# Changes to a nanobody directed at ribonuclease VapC

The target was ribonuclease VapC from Pseudomonadota.

Target sequence: MLKYLLDTNIVIYVIKQRPIELLATFNRHHGRMAISAITLAELIHGAEKSQFPARNLATVEDFCSRLQVLPYTDSAAMHYGGIRAALEKIGQPIGVNDLHIAAHARSHGLILVSNNLREFERVPGLLMENWLE

Starting nanobody, numbered sequentially along its chain: EVQLLESGGGEVQPGGSLRLSCAASGFSVSDYAMSWYRQAPGKQREWVSTIRVDGRTLYAESVKGRFTISRDNAKNTLYLQMSSLRAEDTAVYYCAKSPDNEFLLFDDPDSWGQGTLVTVKP

Modelled complex:
């Protein structure tokens, strides 16, 4: 049963296997974690623009084999629109991809795992954890 | 100072085997992603295999099932066991270290050995 959606920054730390304590936490939650297809798009973009895309795409493929990649749905889009409108009214924008990921987590009732909880604290009804501290 | 010294290259017939070694100094091979790359004459350097810090291994499609990357942390040495060698495997093979940079998504190599020549001949 899924419990966590990892934001892109957390995924980057897991892929780099640093710090090692995060990798232990990641391994402990096997079978309970997902990423958004938005995060996958960001990882593929980084790999494709690198000096050695084949190596880096293989790294992304290996990472994705260890959790679930959730398609971005109309339910997530409805959450995104509502959150974005609310944040714009208070002048507190979040980056577009980060906001899609937060909306995706909320639409599934998943806990968003991030190392920057201050960015997401203004999102109502979003469950959050920081696995880096 | 980081140094990577490859050895074990040579001539071999098709279907043969070789083991390449890369002795590292100035850092611990257990702390970084370590890779083998190869470059045939007139071609761009291509990725062959990586062993990650946690010991997981990755292989280019062209070598899967034929090559095995490993390391010996006590000897600070990276290995590439090559089997079922083909003419297309003829290249200079390079040992490579990736940097530890938290701000880069993918750490392409920053340190390279001088290479060891593998020639598959018949």

All structures and binding outcomes described here were computed predictions, untested by experiment.

## D54F

In the binder's CDR2, D54 lay against target Q17 and formed hydrogen bonds with it. Relative to the starting design, which served as the reference, D54F made the nanobody a far poorer predicted binder. The variant could not be placed reliably on the target and was discarded. A phenyl ring presumably could not replace the hydrogen bonding of the aspartate side chain.

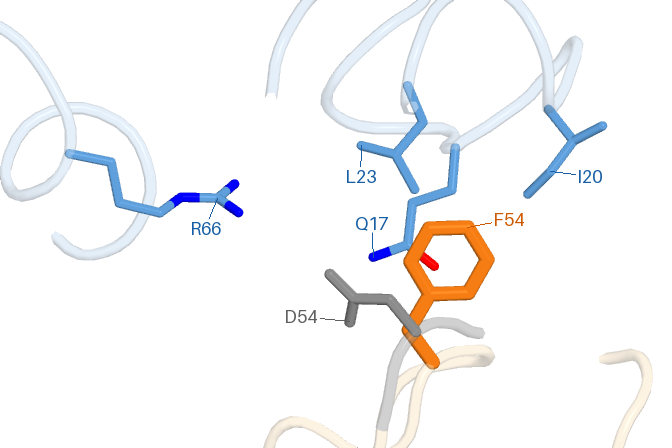
D54F near target Q17, I20, L23 and R66, with the old side chain gray, the new one orange and target residues blue. Dashes in these pictures mark polar contacts in a single prediction; the text counts only contacts that most of the models share.

## R56W

Binder R56, also in CDR2, formed a salt bridge with target D62 and rested against target R66 despite their like charges. Bearing R56W, the nanobody was predicted to bind far less strongly. No dependable complex emerged, and R56 was retained. Loss of the salt bridge and the bulk of the indole were both possible causes.

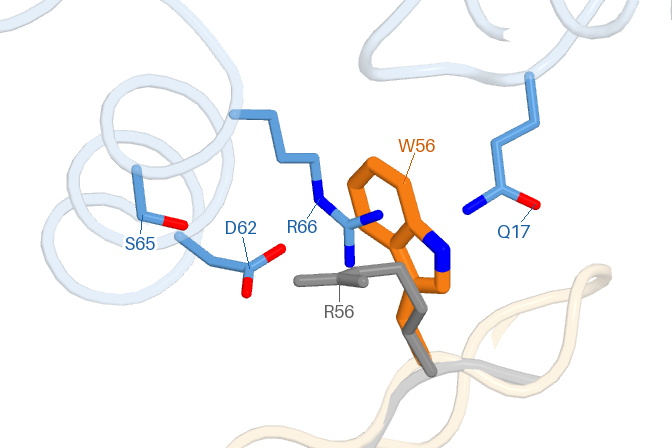
R56W with target Q17, D62, S65 and R66.

## R56K

The same arginine, paired with target D62, was changed to lysine. R56K likely made the nanobody a much looser binder than the reference. Its position on the target was again uncertain, and the change was dropped. Positive charge alone seemed insufficient, suggesting a need for arginine's reach or its flat guanidinium group.

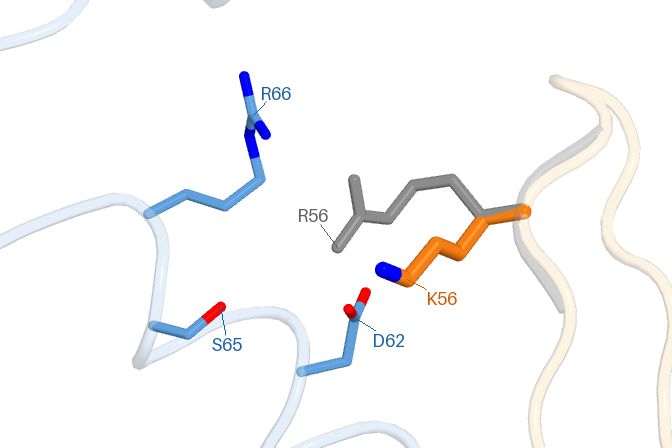
R56K with target D62, S65 and R66.

## D54I

Binder D54, the partner of target Q17, was replaced with isoleucine. Calculations indicated that D54I strongly disfavored complex formation. They gave no trustworthy arrangement of the two proteins, and the reference stood. Like phenylalanine, isoleucine probably failed to supply the polar interactions of aspartate.

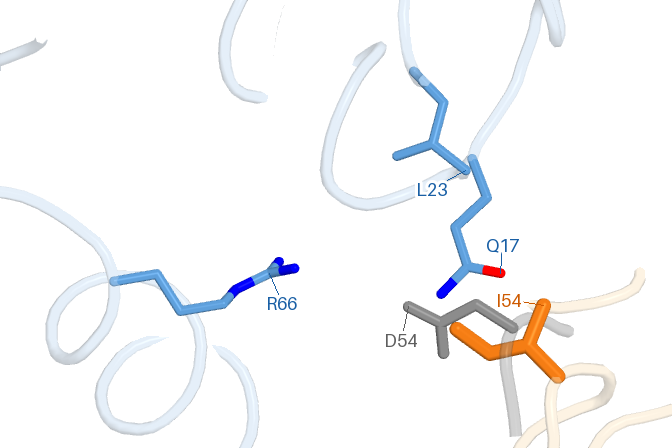
D54I beside target Q17, L23 and R66.

## R52F and F103G

In CDR2, binder R52 formed a hydrogen bond to the backbone of target I15, lay against Q17 and made a salt bridge with D62, close to the positive R66. Binder F103, in CDR3, only grazed target K16. Assessed together, R52F and F103G gave a variant that outperformed the reference in the predictions and replaced it.

The binder's new F52 lightly brushed target I15, Q17, R55 and T59, while G103 made no lasting contact. Binder S98 lost its hydrogen bond to target R55, and binder D100 its packing against target R18. These contacts did not readily explain the gain. Reduced charge repulsion or a more flexible CDR3 may have helped, but neither change was tested alone.

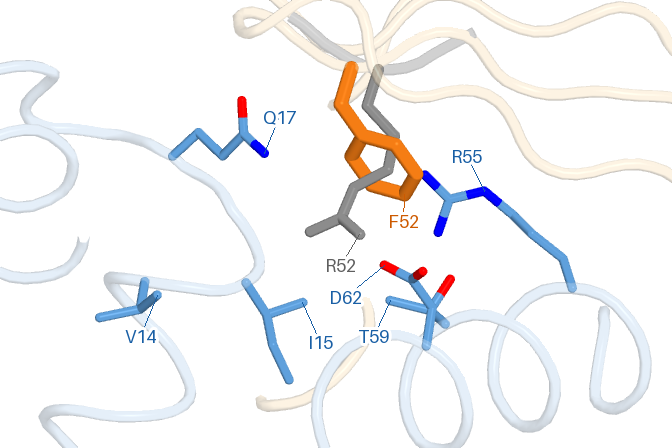
R52F among target V14, I15, Q17, R55, T59 and D62.

## Y32Q

Binder Y32, in CDR1, made only marginal contact with target R18. Changing it to glutamine did not appreciably alter the predicted affinity. Q32 formed a hydrogen bond to R18, and binder S98 regained its bond to target R55. Such bonds may merely have repaid the cost of displacing water, and the change was not kept.

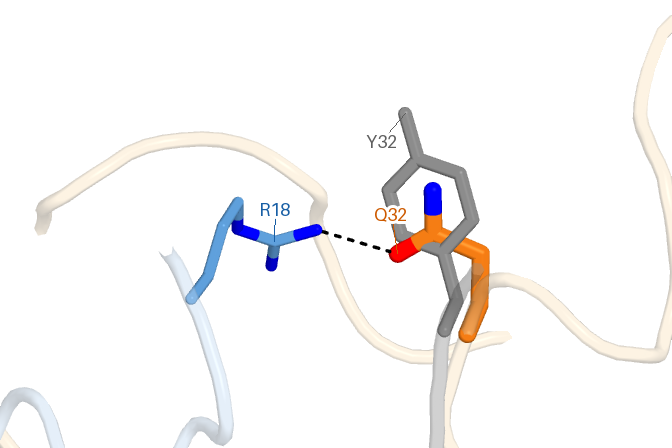
Y32Q beside target R18.

## F52W

Binder F52 sat in loose contact with target I15, Q17, R55 and T59. Relative to the reference, F52W gave an equivalent predicted binder. The larger ring settled against target I15, Q17 and T59, and the backbone of binder P99 gained a hydrogen bond to target R18. Filling this space apparently brought little net benefit, so phenylalanine stayed.

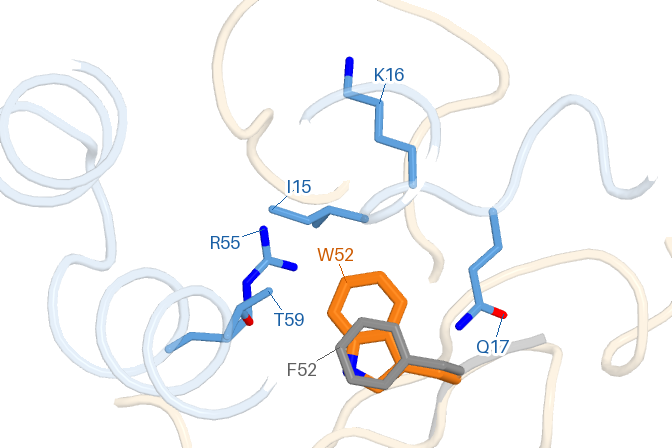
F52W among target I15, K16, Q17, R55 and T59.

## V53S and N101Y

Binder V53, in CDR2, bonded to target Q17 through its backbone, while binder N101, in CDR3, scarcely reached target K16. Bearing V53S and N101Y, the nanobody was predicted to bind less strongly. S53 kept the backbone hydrogen bond and added another to Q17, and Y101 lay against target Y13, R18 and P19. The added contacts did not explain the decline, which could not be assigned to either change. Both were dropped.

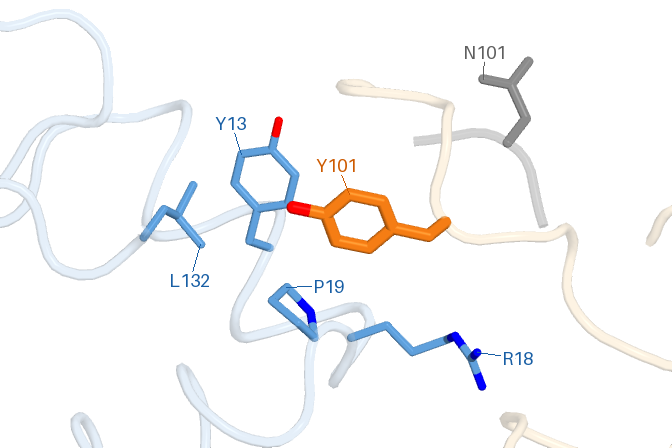
N101Y with target Y13, R18, P19 and L132, the old binder superimposed on the new pose.

## D54H

In the reference, binder D54 retained its hydrogen bonds to target Q17 and also touched L23. D54H likely made the nanobody a looser binder. Histidine bonded to the backbone of target Q17 and lay against Q17, I20 and L23, but did not reproduce the original hydrogen bonds. With phenylalanine and isoleucine also disfavored, aspartate's small size, charge or bonding geometry seemed to matter, and it was retained.

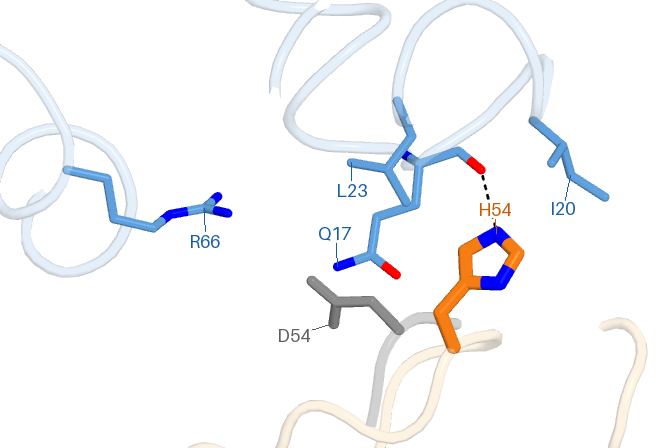
D54H near target Q17, I20, L23 and R66.

## T50D and D107Q

Binder T50, in CDR2, formed a hydrogen bond to target R55, and binder D107, in CDR3, a salt bridge with target K16. Calculations indicated that T50D and D107Q together were roughly neutral toward complex formation. D50 lay against R55 in a salt bridge, whereas Q107 simply rested on K16. Binder F106 and D108 gained packing against target L43 and F52, respectively. One salt bridge may have offset the loss of another, and neither change was adopted.

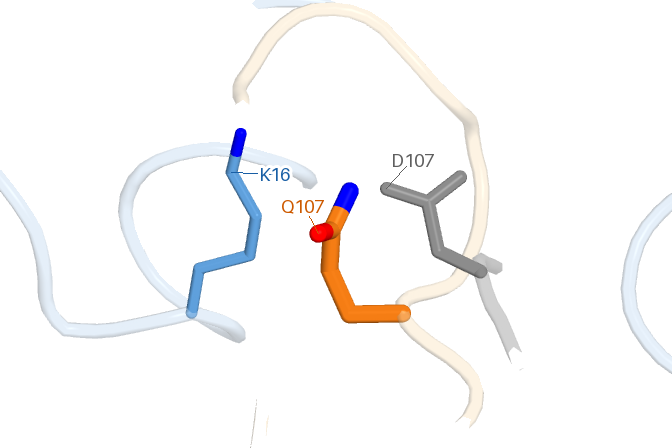
D107Q beside target K16.

## S98D

Binder S98, in CDR3, had no persistent contact with the target in the reference. When S98D was assessed, the variant was predicted to outperform the reference. D98 formed a salt bridge with target R55, which also gained a hydrogen bond from binder framework residue Y37. The benefit probably came from pairing this arginine without surrendering another salt bridge. The variant became the reference.

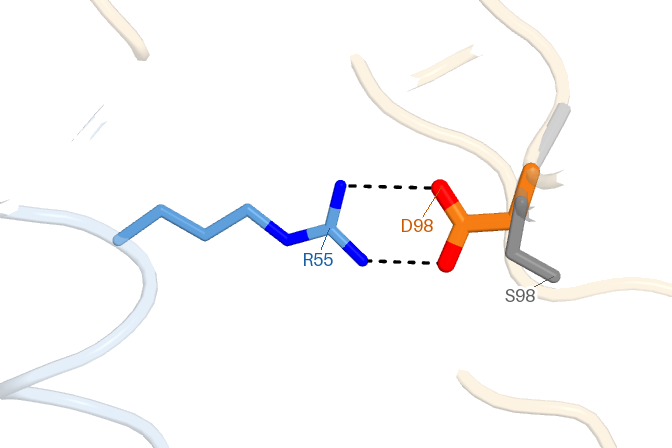
S98D beside target R55.

## L104G

Binder L104, in CDR3, formed a backbone hydrogen bond to target K16. The L104G change left the predicted affinity essentially unaltered. Glycine preserved the bond, suggesting that the leucine side chain contributed little in this arrangement of the loop. The reference kept L104.

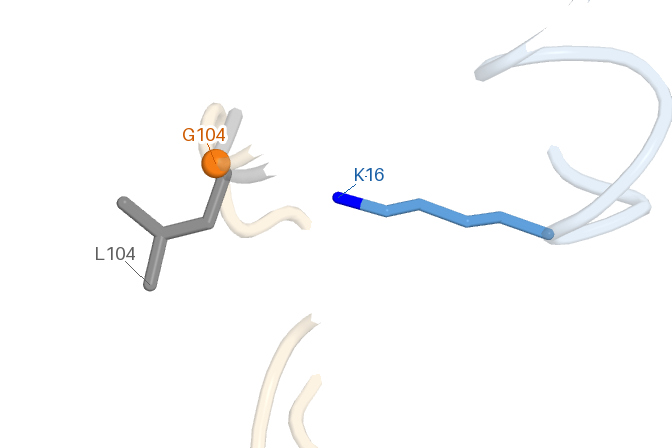
L104G beside target K16.

## E102D

Binder E102, in CDR3, only brushed target K16. Relative to the reference, E102D produced an equivalent binder in the calculations. The shorter side chain formed a salt bridge with K16, which perhaps added little because binder D107 already paired with that lysine. The change was not carried forward.

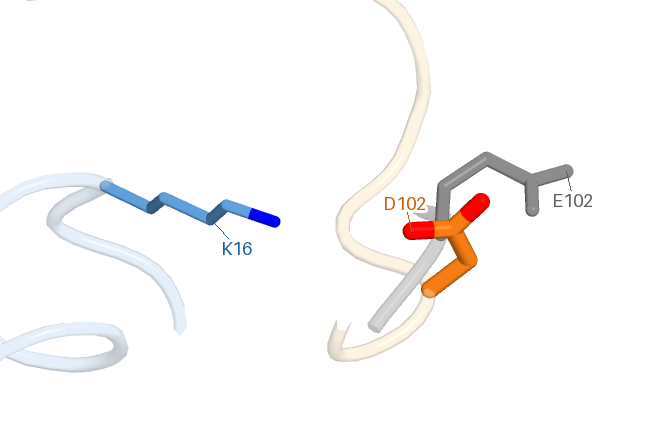
E102D beside target K16.

## L105E

Binder L105, in CDR3, rested against I12 in a target helix. Bearing L105E, the nanobody was predicted to bind more strongly, and this variant became the reference. The backbones of binder E105 and G103 now formed hydrogen bonds to target K16, while binder L104 gave up its own bond and gained packing against target N9 and I12. The benefit therefore seemed to come from a rearranged loop, in which the neighboring leucine took over the hydrophobic contact. The glutamate itself formed no salt bridge.

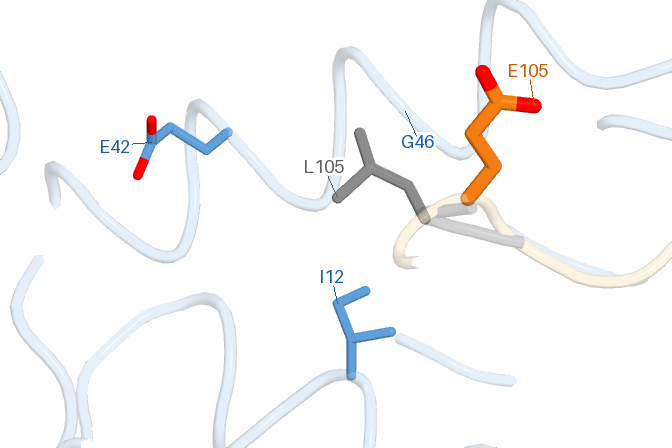
L105E near target I12, E42 and G46.

## N101D

Binder N101 now formed a hydrogen bond to target K16. N101D likely made the nanobody neither a tighter nor a looser binder than the reference. D101 made a salt bridge with K16 and a backbone hydrogen bond to target R18. As with E102D, another acid near this well-partnered lysine may have been redundant, and N101 stayed.

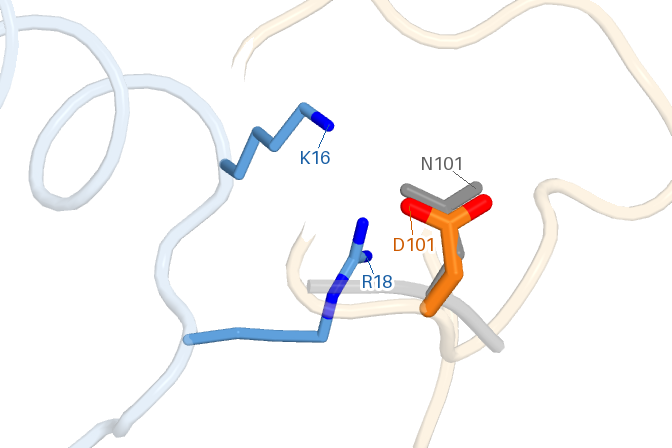
N101D with target K16 and R18.

## The design carrying R52F, S98D, F103G and L105E

The best design combined these four changes. It was predicted to bind far better than the starting nanobody, and its interface was modelled with confidence.

Final sequence: EVQLLESGGGEVQPGGSLRLSCAASGFSVSDYAMSWYRQAPGKQREWVSTIFVDGRTLYAESVKGRFTISRDNAKNTLYLQMSSLRAEDTAVYYCAKDPDNEGLEFDDPDSWGQGTLVTVKP

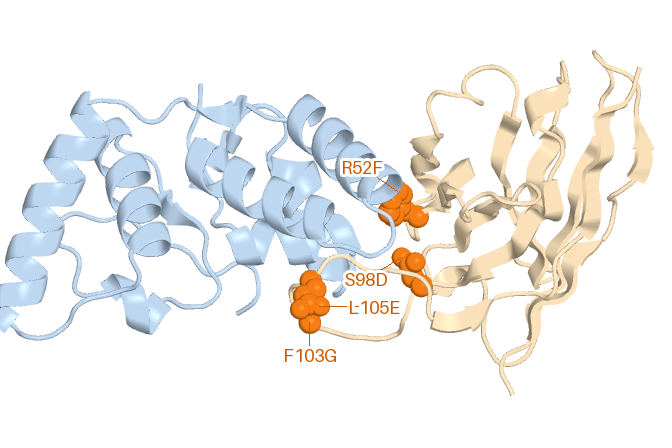
The final complex, with the target pale blue, the binder pale orange and side chains that differ from the start as orange spheres.

## What VapC wanted from a binder

The predictions favored acidic partners for the target's basic residues: binder D98 for R55, D100 for R18 and D107 for K16, with the CDR3 backbone also bonding to K16. In CDR2, they favored aspartate at 54 against target Q17 and arginine at 56 against target D62. Glutamate was preferred to leucine at binder position 105, and binder F52 and G103 were favored as a pair.

Hydrophobic side chains supplied much of the remaining modelled interface, although most were never varied. Binder F106 lay among target I12, I15, L43 and V60, with binder L104 also against I12. Binder W47 and L58 covered the helical stretch around target A58, while binder Y37, P109 and W112, together with the polar D108, surrounded target F52.

The predictions argued against replacing binder D54 or R56, even with lysine at 56, and against combining V53S with N101Y. They gave no clear reward for a larger ring at binder position 52 or for further salt bridges to target K16.